Q: The target is a MarR family winged helix-turn-helix transcriptional regulator from Sciscionella, possibly a single domain of it. How does a small helical binder grip a site where nonpolar side chains lie among charged and polar ones?

A: It has to cover the nonpolar surface without burying polar groups that lack a partner. Every structure and binding effect discussed here is computed, and none is measured.

Q: The target sequence is: MKQDDARQRSRGEHGNLGYLMRLAQQSLHGALTEKLDPFGLSVPQYGALSVFDVTPELSSAELARFAAVKPQSMNTIVHQLLERDLLERGPAPNHGKIVLLRLSKRGRKLLDRATAAVRIVEQQALQGLSEPERQLILTWLARTITVLD

The starting minibinder, 76 residues long, is: MSKKERKLFRKVVRRLIKQFKKAGSKEGVKAAKKLLKKSGKPKKELKKEVVNQISQFVSYGIALKILFYIYNKFFR

Where does it sit?

A: Mainly its helix 4 meets the target, reaching Val54 and Phe66 in one region and Ala142 through Asp149 in another. Each design is compared with the parent sequence, the best so far, and all mutations are in the binder.

Q: What does Val58→Asn/Tyr69→Lys do?

A: It is expected to be a weaker binder. In a loop, Val58 rests on target Leu138 and Thr139, whereas Asn only grazes target Gln135. On helix 4, Lys keeps Tyr69's contact with target Val54 but trades target Phe66 for Val51. The binder also shifts, so the cause is hard to assign.

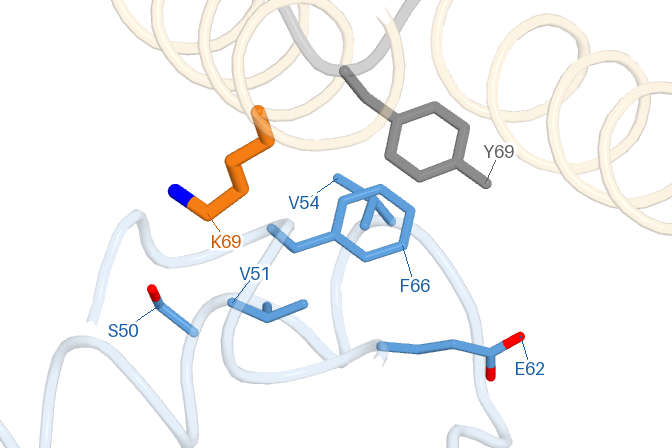
Tyr69→Lys near target Val51, Val54 and Phe66, with the old side chain gray, the new one orange and target residues blue. Throughout, dashed lines are the polar contacts of just the one model drawn; a bond that most other predictions lack is treated as absent in the text.

Q: And Val58→Ile/Lys65→Asn?

A: Predicted binding is much weaker. The parent sequence has Val58 on target Leu138 and Thr139, and helix 4's Lys65 on target Val54. The mutant cannot be placed reliably, so there are no new contacts to explain the loss.

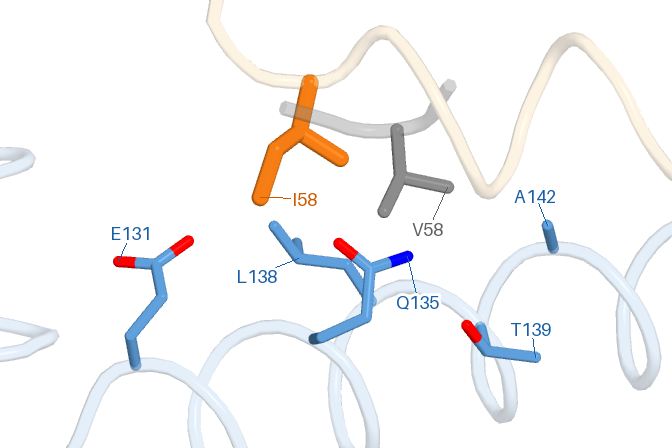
Val58→Ile near target Gln135, Leu138 and Thr139.

Q: What about Lys73→Tyr?

A: It is predicted to boost binding. Near the end of helix 4, Lys73 puts a positive charge beside target Arg65. Tyr instead lies against target Glu62, Arg65 and Phe66, with a backbone hydrogen bond to Arg65. Binder helix 1 also engages: Glu5 pairs with target Arg65, Leu8 meets target Phe66 and Val12 meets target Val54. Replacing repulsion with a broad ring probably explains the gain. This becomes the parent sequence.

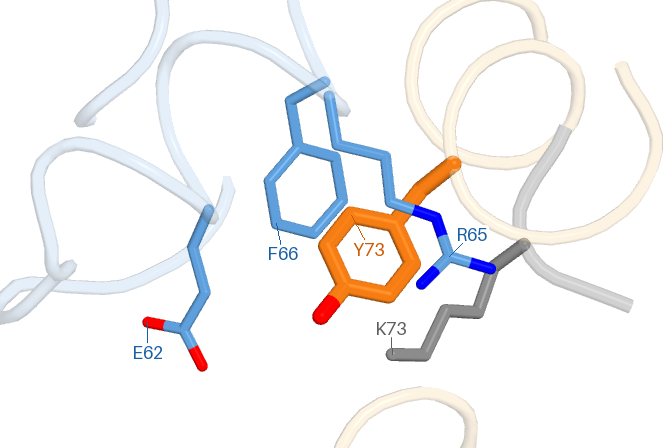
Lys73→Tyr with target Glu62, Arg65 and Phe66.

Q: How does Val12→Leu/Phe68→Met/Tyr69→Asn/Arg76→Ser fare?

A: The set is computed to be unfavorable. Leu12 and Asn69 keep target Phe66 but lose Val54, and Asn69 also gives up target Val51 and a hydrogen bond to Ser50. On helix 4, Phe68 covers target Ala142 and Ile145, while Met only brushes Ile145. At the binder's tail, Ser76 cannot keep Arg's salt bridge to target Asp149. Any of these losses could matter.

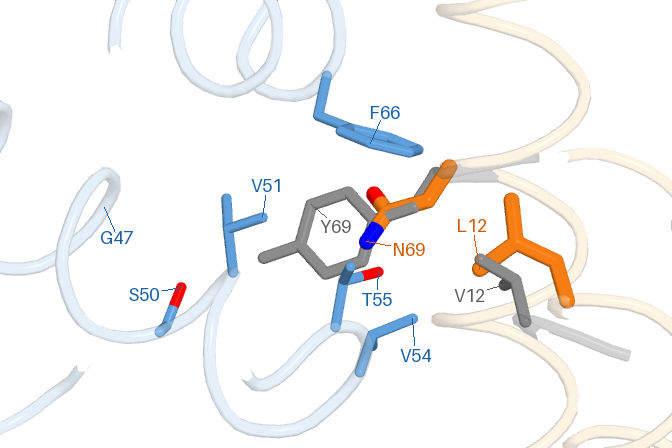
Tyr69→Asn/Val12→Leu near target Ser50, Val51, Val54 and Phe66.

Q: What happens with Ser25→Asp/Ile54→Leu/Phe57→Lys/Ile62→Arg?

A: This is expected to be a stronger binder. On helix 4, Arg62 forms a salt bridge with target Asp53, where Ile had no lasting contact. Loop residue Lys57 reaches target Gln135, unlike Phe, and binder Tyr60 settles against target Gln135 and Leu138. Position 54 on helix 3 still only skims the target, and loop position 25 stays clear. The charge pair is a plausible contributor, but its effect is not isolated. All four mutations are carried forward.

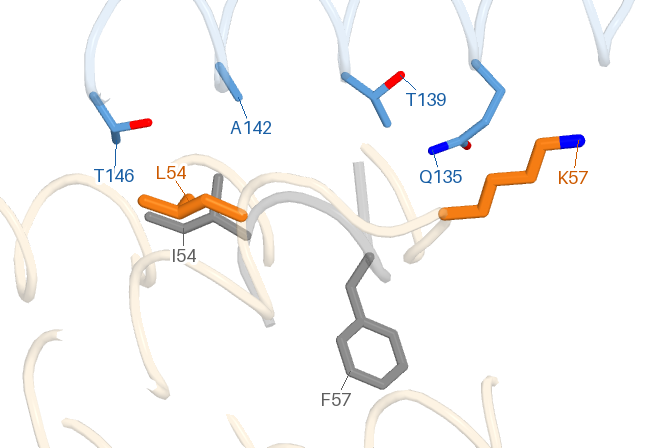
Ile54→Leu/Phe57→Lys near target Gln135, Thr139, Ala142 and Thr146.

Q: And Arg62→Pro/Lys65→Glu?

A: The pair is predicted to be strongly deleterious. The salt bridge to target Asp53 disappears, as does Lys65's light contact with target Tyr46 and Ser50. Neither replacement holds the target. Proline may also disturb helix 4, and Glu adds negative charge in the neighborhood of that target aspartate.

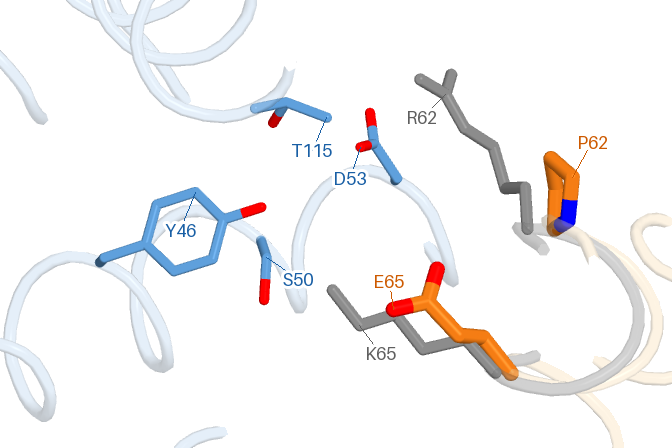
Lys65→Glu/Arg62→Pro near target Tyr46, Ser50 and Asp53.

Q: What follows from Arg15→Phe/Phe68→Tyr?

A: Predicted binding is weaker. On helix 1, Phe15 lies along target Val54, Thr55 and Pro56, but cannot donate Arg's hydrogen bond to the backbone of target Asp53. Tyr68 loses Phe's hold on target Ala142 and Ile145, perhaps because a hydroxyl suits that nonpolar spot poorly.

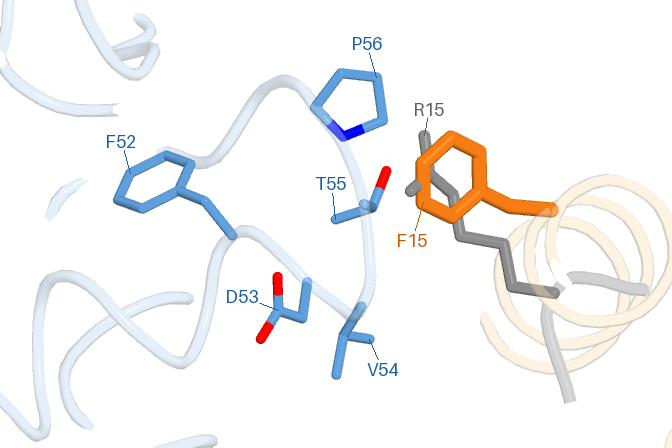
Arg15→Phe near target Asp53, Val54, Thr55 and Pro56.

Q: How about Ala23→Glu/Val58→Asn?

A: Together they are predicted to be beneficial, and both enter the parent sequence. Val58 by now only grazes target Gln135, while Asn sits against it, a reasonable match of polar amides. Position 23 on helix 1 has no steady contact as either residue, though binder Arg15 gains packing against target Asp53. Asn58 also appears in the earlier design with Lys69, so it is no guarantee of a gain.

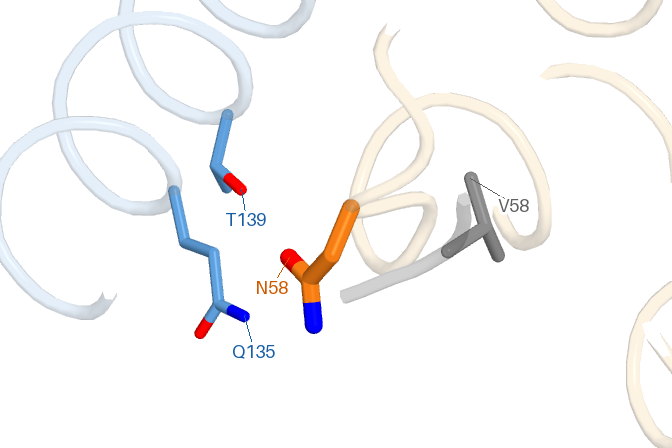
Val58→Asn with target Gln135 and Thr139.

Q: What does Leu16→Ala/Gln19→Leu do?

A: It is predicted to be neutral, and the parent sequence stays. Neither helix 1 position holds the target beforehand, and afterward Leu19 merely brushes target Asp53. Nearby contacts rearrange with little net effect.

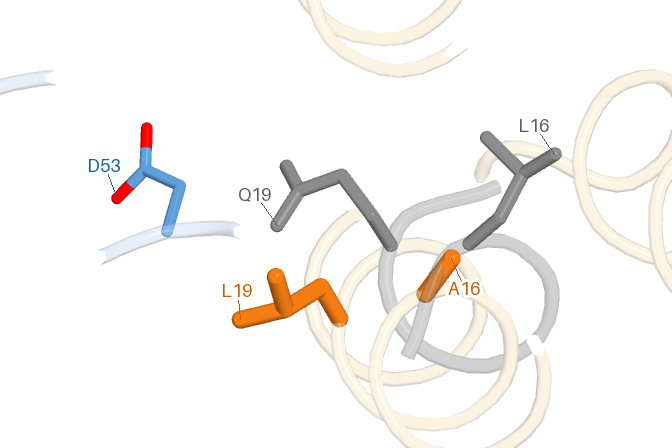
Gln19→Leu/Leu16→Ala near target Asp53.

Q: And Glu5→Lys/Ile66→Val/Tyr71→Phe/Arg76→Tyr?

A: This is expected to be a much weaker binder. Lys5 turns a salt bridge with target Arg65 into a meeting of like charges. On helix 4, Phe71 lacks the hydroxyl for Tyr's hydrogen bond to target Asp149, and position 66 moves from target Asp53 to Val54. Tyr76 abandons the Asp149 salt bridge for target Ala68. The binder shifts, and although its Lys47 picks up target Asp149, that apparently does not compensate.

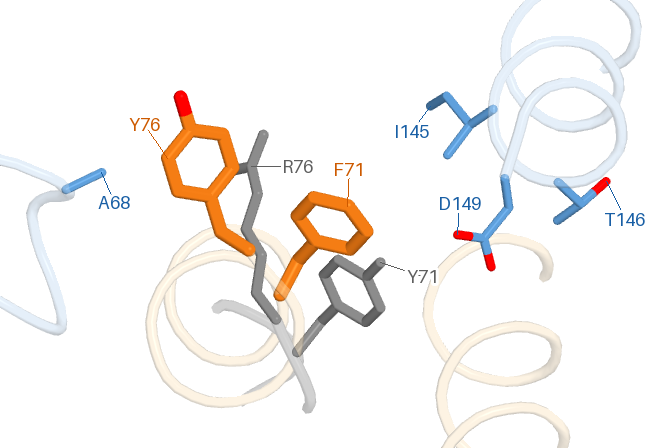
Arg76→Tyr/Tyr71→Phe near target Ala68, Ile145, Thr146 and Asp149.

Q: What about Arg15→Ser/Val51→Ala/Phe68→Val/Arg76→Phe?

A: These are predicted to diminish binding sharply. Ser15 hydrogen bonds to the backbone of target Val54 instead of Asp53, and binder Arg62 loses its salt bridge. On helix 3, Ala51 still touches target Thr146, but Val68 leaves target Ala142 and Ile145. Phe76 rests on target Ile145 and Asp149 with no charge to offer. The losses in both regions probably add up.

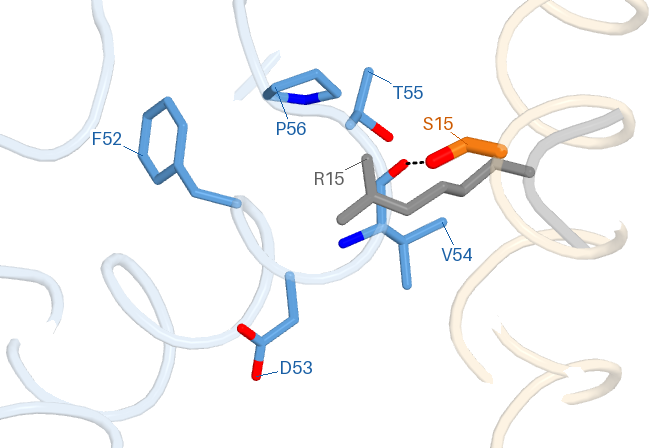
Arg15→Ser near target Asp53, Val54 and Thr55.

Q: How does Val51→Arg/Lys65→Gln/Ile66→Tyr/Asn72→Glu compare?

A: It is computed to be highly unfavorable, despite new polar contacts. Arg51 pairs with target Asp149, and Tyr66 hydrogen bonds to the backbone of target Asp53. However, Gln65 loses the hydrogen bond Lys now makes to target Ser50. On helix 4, Glu72 keeps target Ala68 but loses Asn's packing and hydrogen bond with target Phe66, plausibly because a carboxylate cannot donate to a backbone carbonyl.

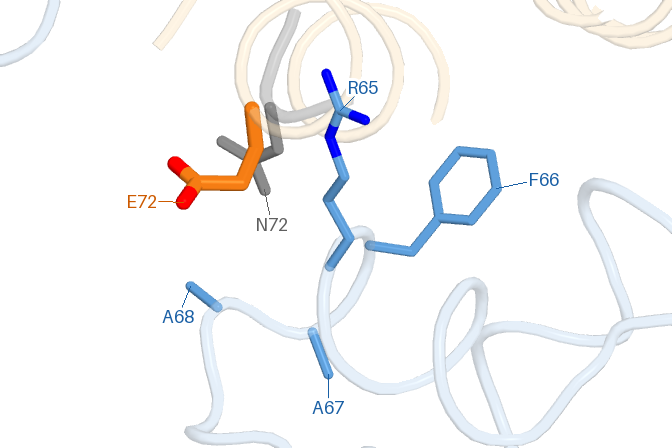
Asn72→Glu near target Phe66, Ala67 and Ala68.

Q: What does Tyr69→Asn do alone?

A: It is predicted to be deleterious. Tyr spans target Ser50, Val51, Val54 and Phe66. Asn keeps only Val54 and Phe66, although it adds a hydrogen bond to the latter's backbone. The ring's broad coverage seems worth more than that bond, which also fits the earlier design containing Lys69.

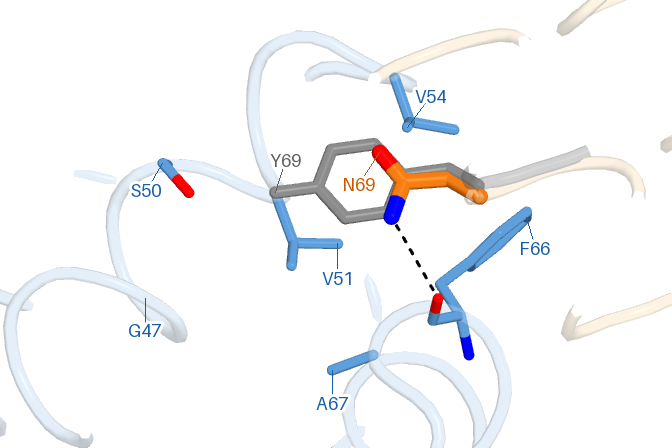
Tyr69→Asn among target Ser50, Val51, Val54 and Phe66.

Q: And Gln56→Asn?

A: Predicted binding is essentially unchanged, so the parent sequence stands. On helix 3, Gln56 has no lasting target contact, and the shorter amide only skims target Gln135. Little appears to be at stake here.

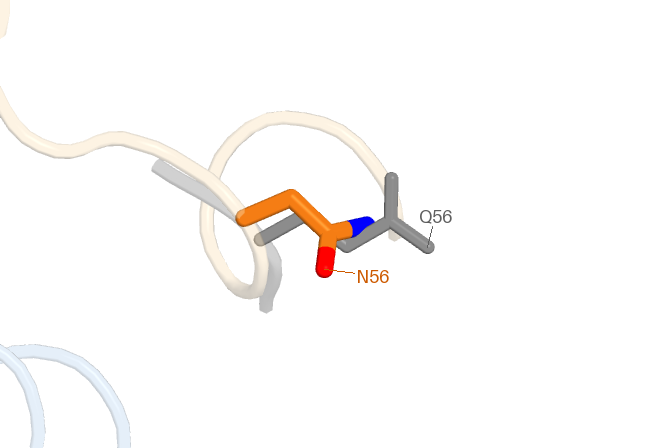
Gln56→Asn, with no target residue close enough to be drawn.

Q: What about Ile66→Val?

A: It is predicted to diminish binding. Ile66 leans on target Asp53, whereas Val, one carbon smaller, only grazes target Val54. The extra reach probably keeps helix 4 snug against this stretch.

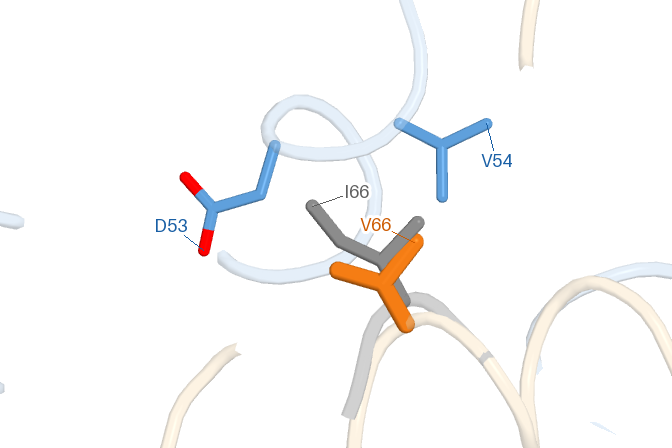
Ile66→Val beside target Asp53 and Val54.

Q: How does Phe68→Leu fare?

A: It is expected to be a weaker binder. Leu loses Phe's contact with target Ala142 and Ile145, and binder Lys11 loses its hydrogen bond to target Thr55. Met, Tyr and Val also fail to keep that packing, so the spot seems to need Phe's flat, nonpolar shape.

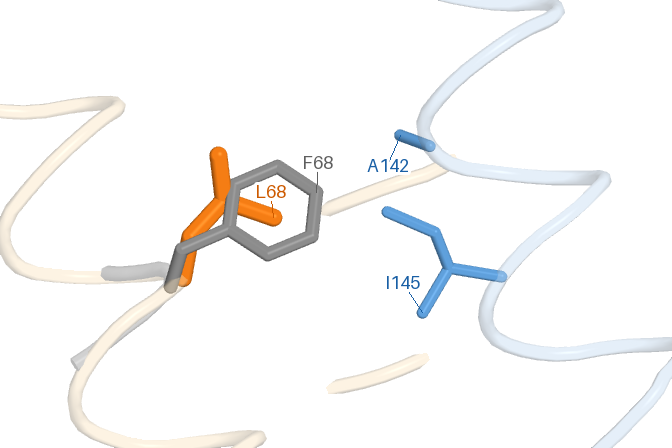
Phe68→Leu near target Ala142 and Ile145.

Q: What happens with Val12→Thr/Arg62→Val/Phe68→Leu/Tyr73→Gln?

A: Predicted binding is far weaker. Thr12 loses target Val54, Val62 forfeits the salt bridge to target Asp53, and Leu68 again loses its packing. Gln73 keeps target Arg65 and hydrogen bonds to the backbone of target Phe66, but no longer lies against Glu62 or Phe66. Binder Glu5 also loses its salt bridge. The drop exceeds that of Leu68 alone, suggesting the other mutations add to the cost.

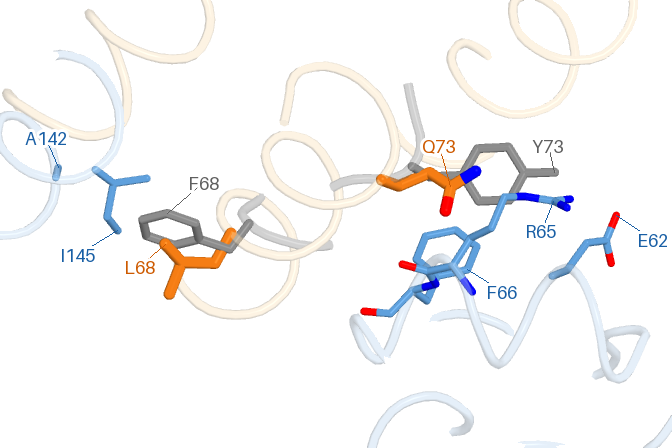
Tyr73→Gln/Phe68→Leu near target Glu62, Arg65, Phe66, Ala142 and Ile145.

Q: And Val12→Leu/Ser55→Glu?

A: The pair is computed to be unfavorable. On helix 3, Ser55 only brushes target Thr139, while Glu reaches target Arg143 and hydrogen bonds to Thr146. But Leu12 again loses target Val54, and binder Leu8 leaves target Phe66. A poorer fit of helix 1 may outweigh the new contacts, though the mutations are not separated.

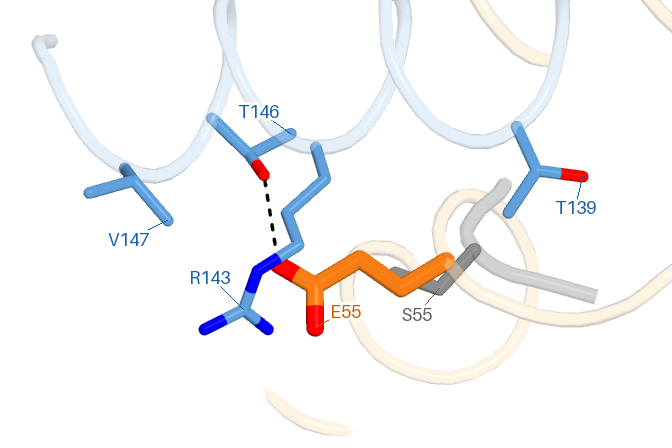
Ser55→Glu near target Thr139, Arg143 and Thr146.

Q: Which design is best overall?

A: The one carrying Ala23→Glu/Ser25→Asp/Ile54→Leu/Phe57→Lys/Val58→Asn/Ile62→Arg/Lys73→Tyr. It is expected to be a much stronger binder than the starting design, and its interface is modelled with confidence.

Its sequence is: MSKKERKLFRKVVRRLIKQFKKEGDKEGVKAAKKLLKKSGKPKKELKKEVVNQLSQKNSYGRALKILFYIYNYFFR

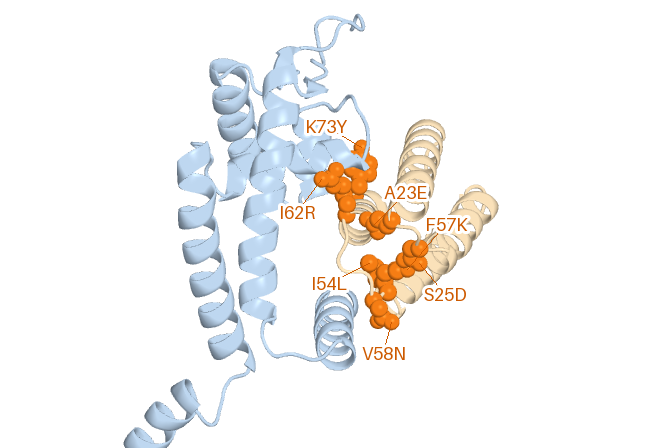
The whole final complex, with the target pale blue, the binder pale orange and side chains that differ from the start as orange spheres.

Q: What does this target want from a binder?

A: The predictions favor aromatic rings on helix 4: Phe68 on target Ala142 and Ile145, Tyr69 across target Ser50, Val51, Val54 and Phe66, and Tyr73 against target Glu62, Arg65 and Phe66. They also favor Ile over Val at binder position 66. These preferences are the clearest, since single mutations support them.

Combined mutations give softer support to Val12 on target Val54 and Phe66, and to matched charges: Glu5 with target Arg65, Arg62 with target Asp53, and Arg76 with target Asp149. The same goes for hydrogen bond donors at binder Arg15, Lys65, Tyr71 and Asn72. Binder positions 16, 19 and 56 appear tolerant of the changes tried.

The predictions argue against positive charge beside target Arg65, shrinking the helix 4 rings, and giving up established packing for an extra polar contact.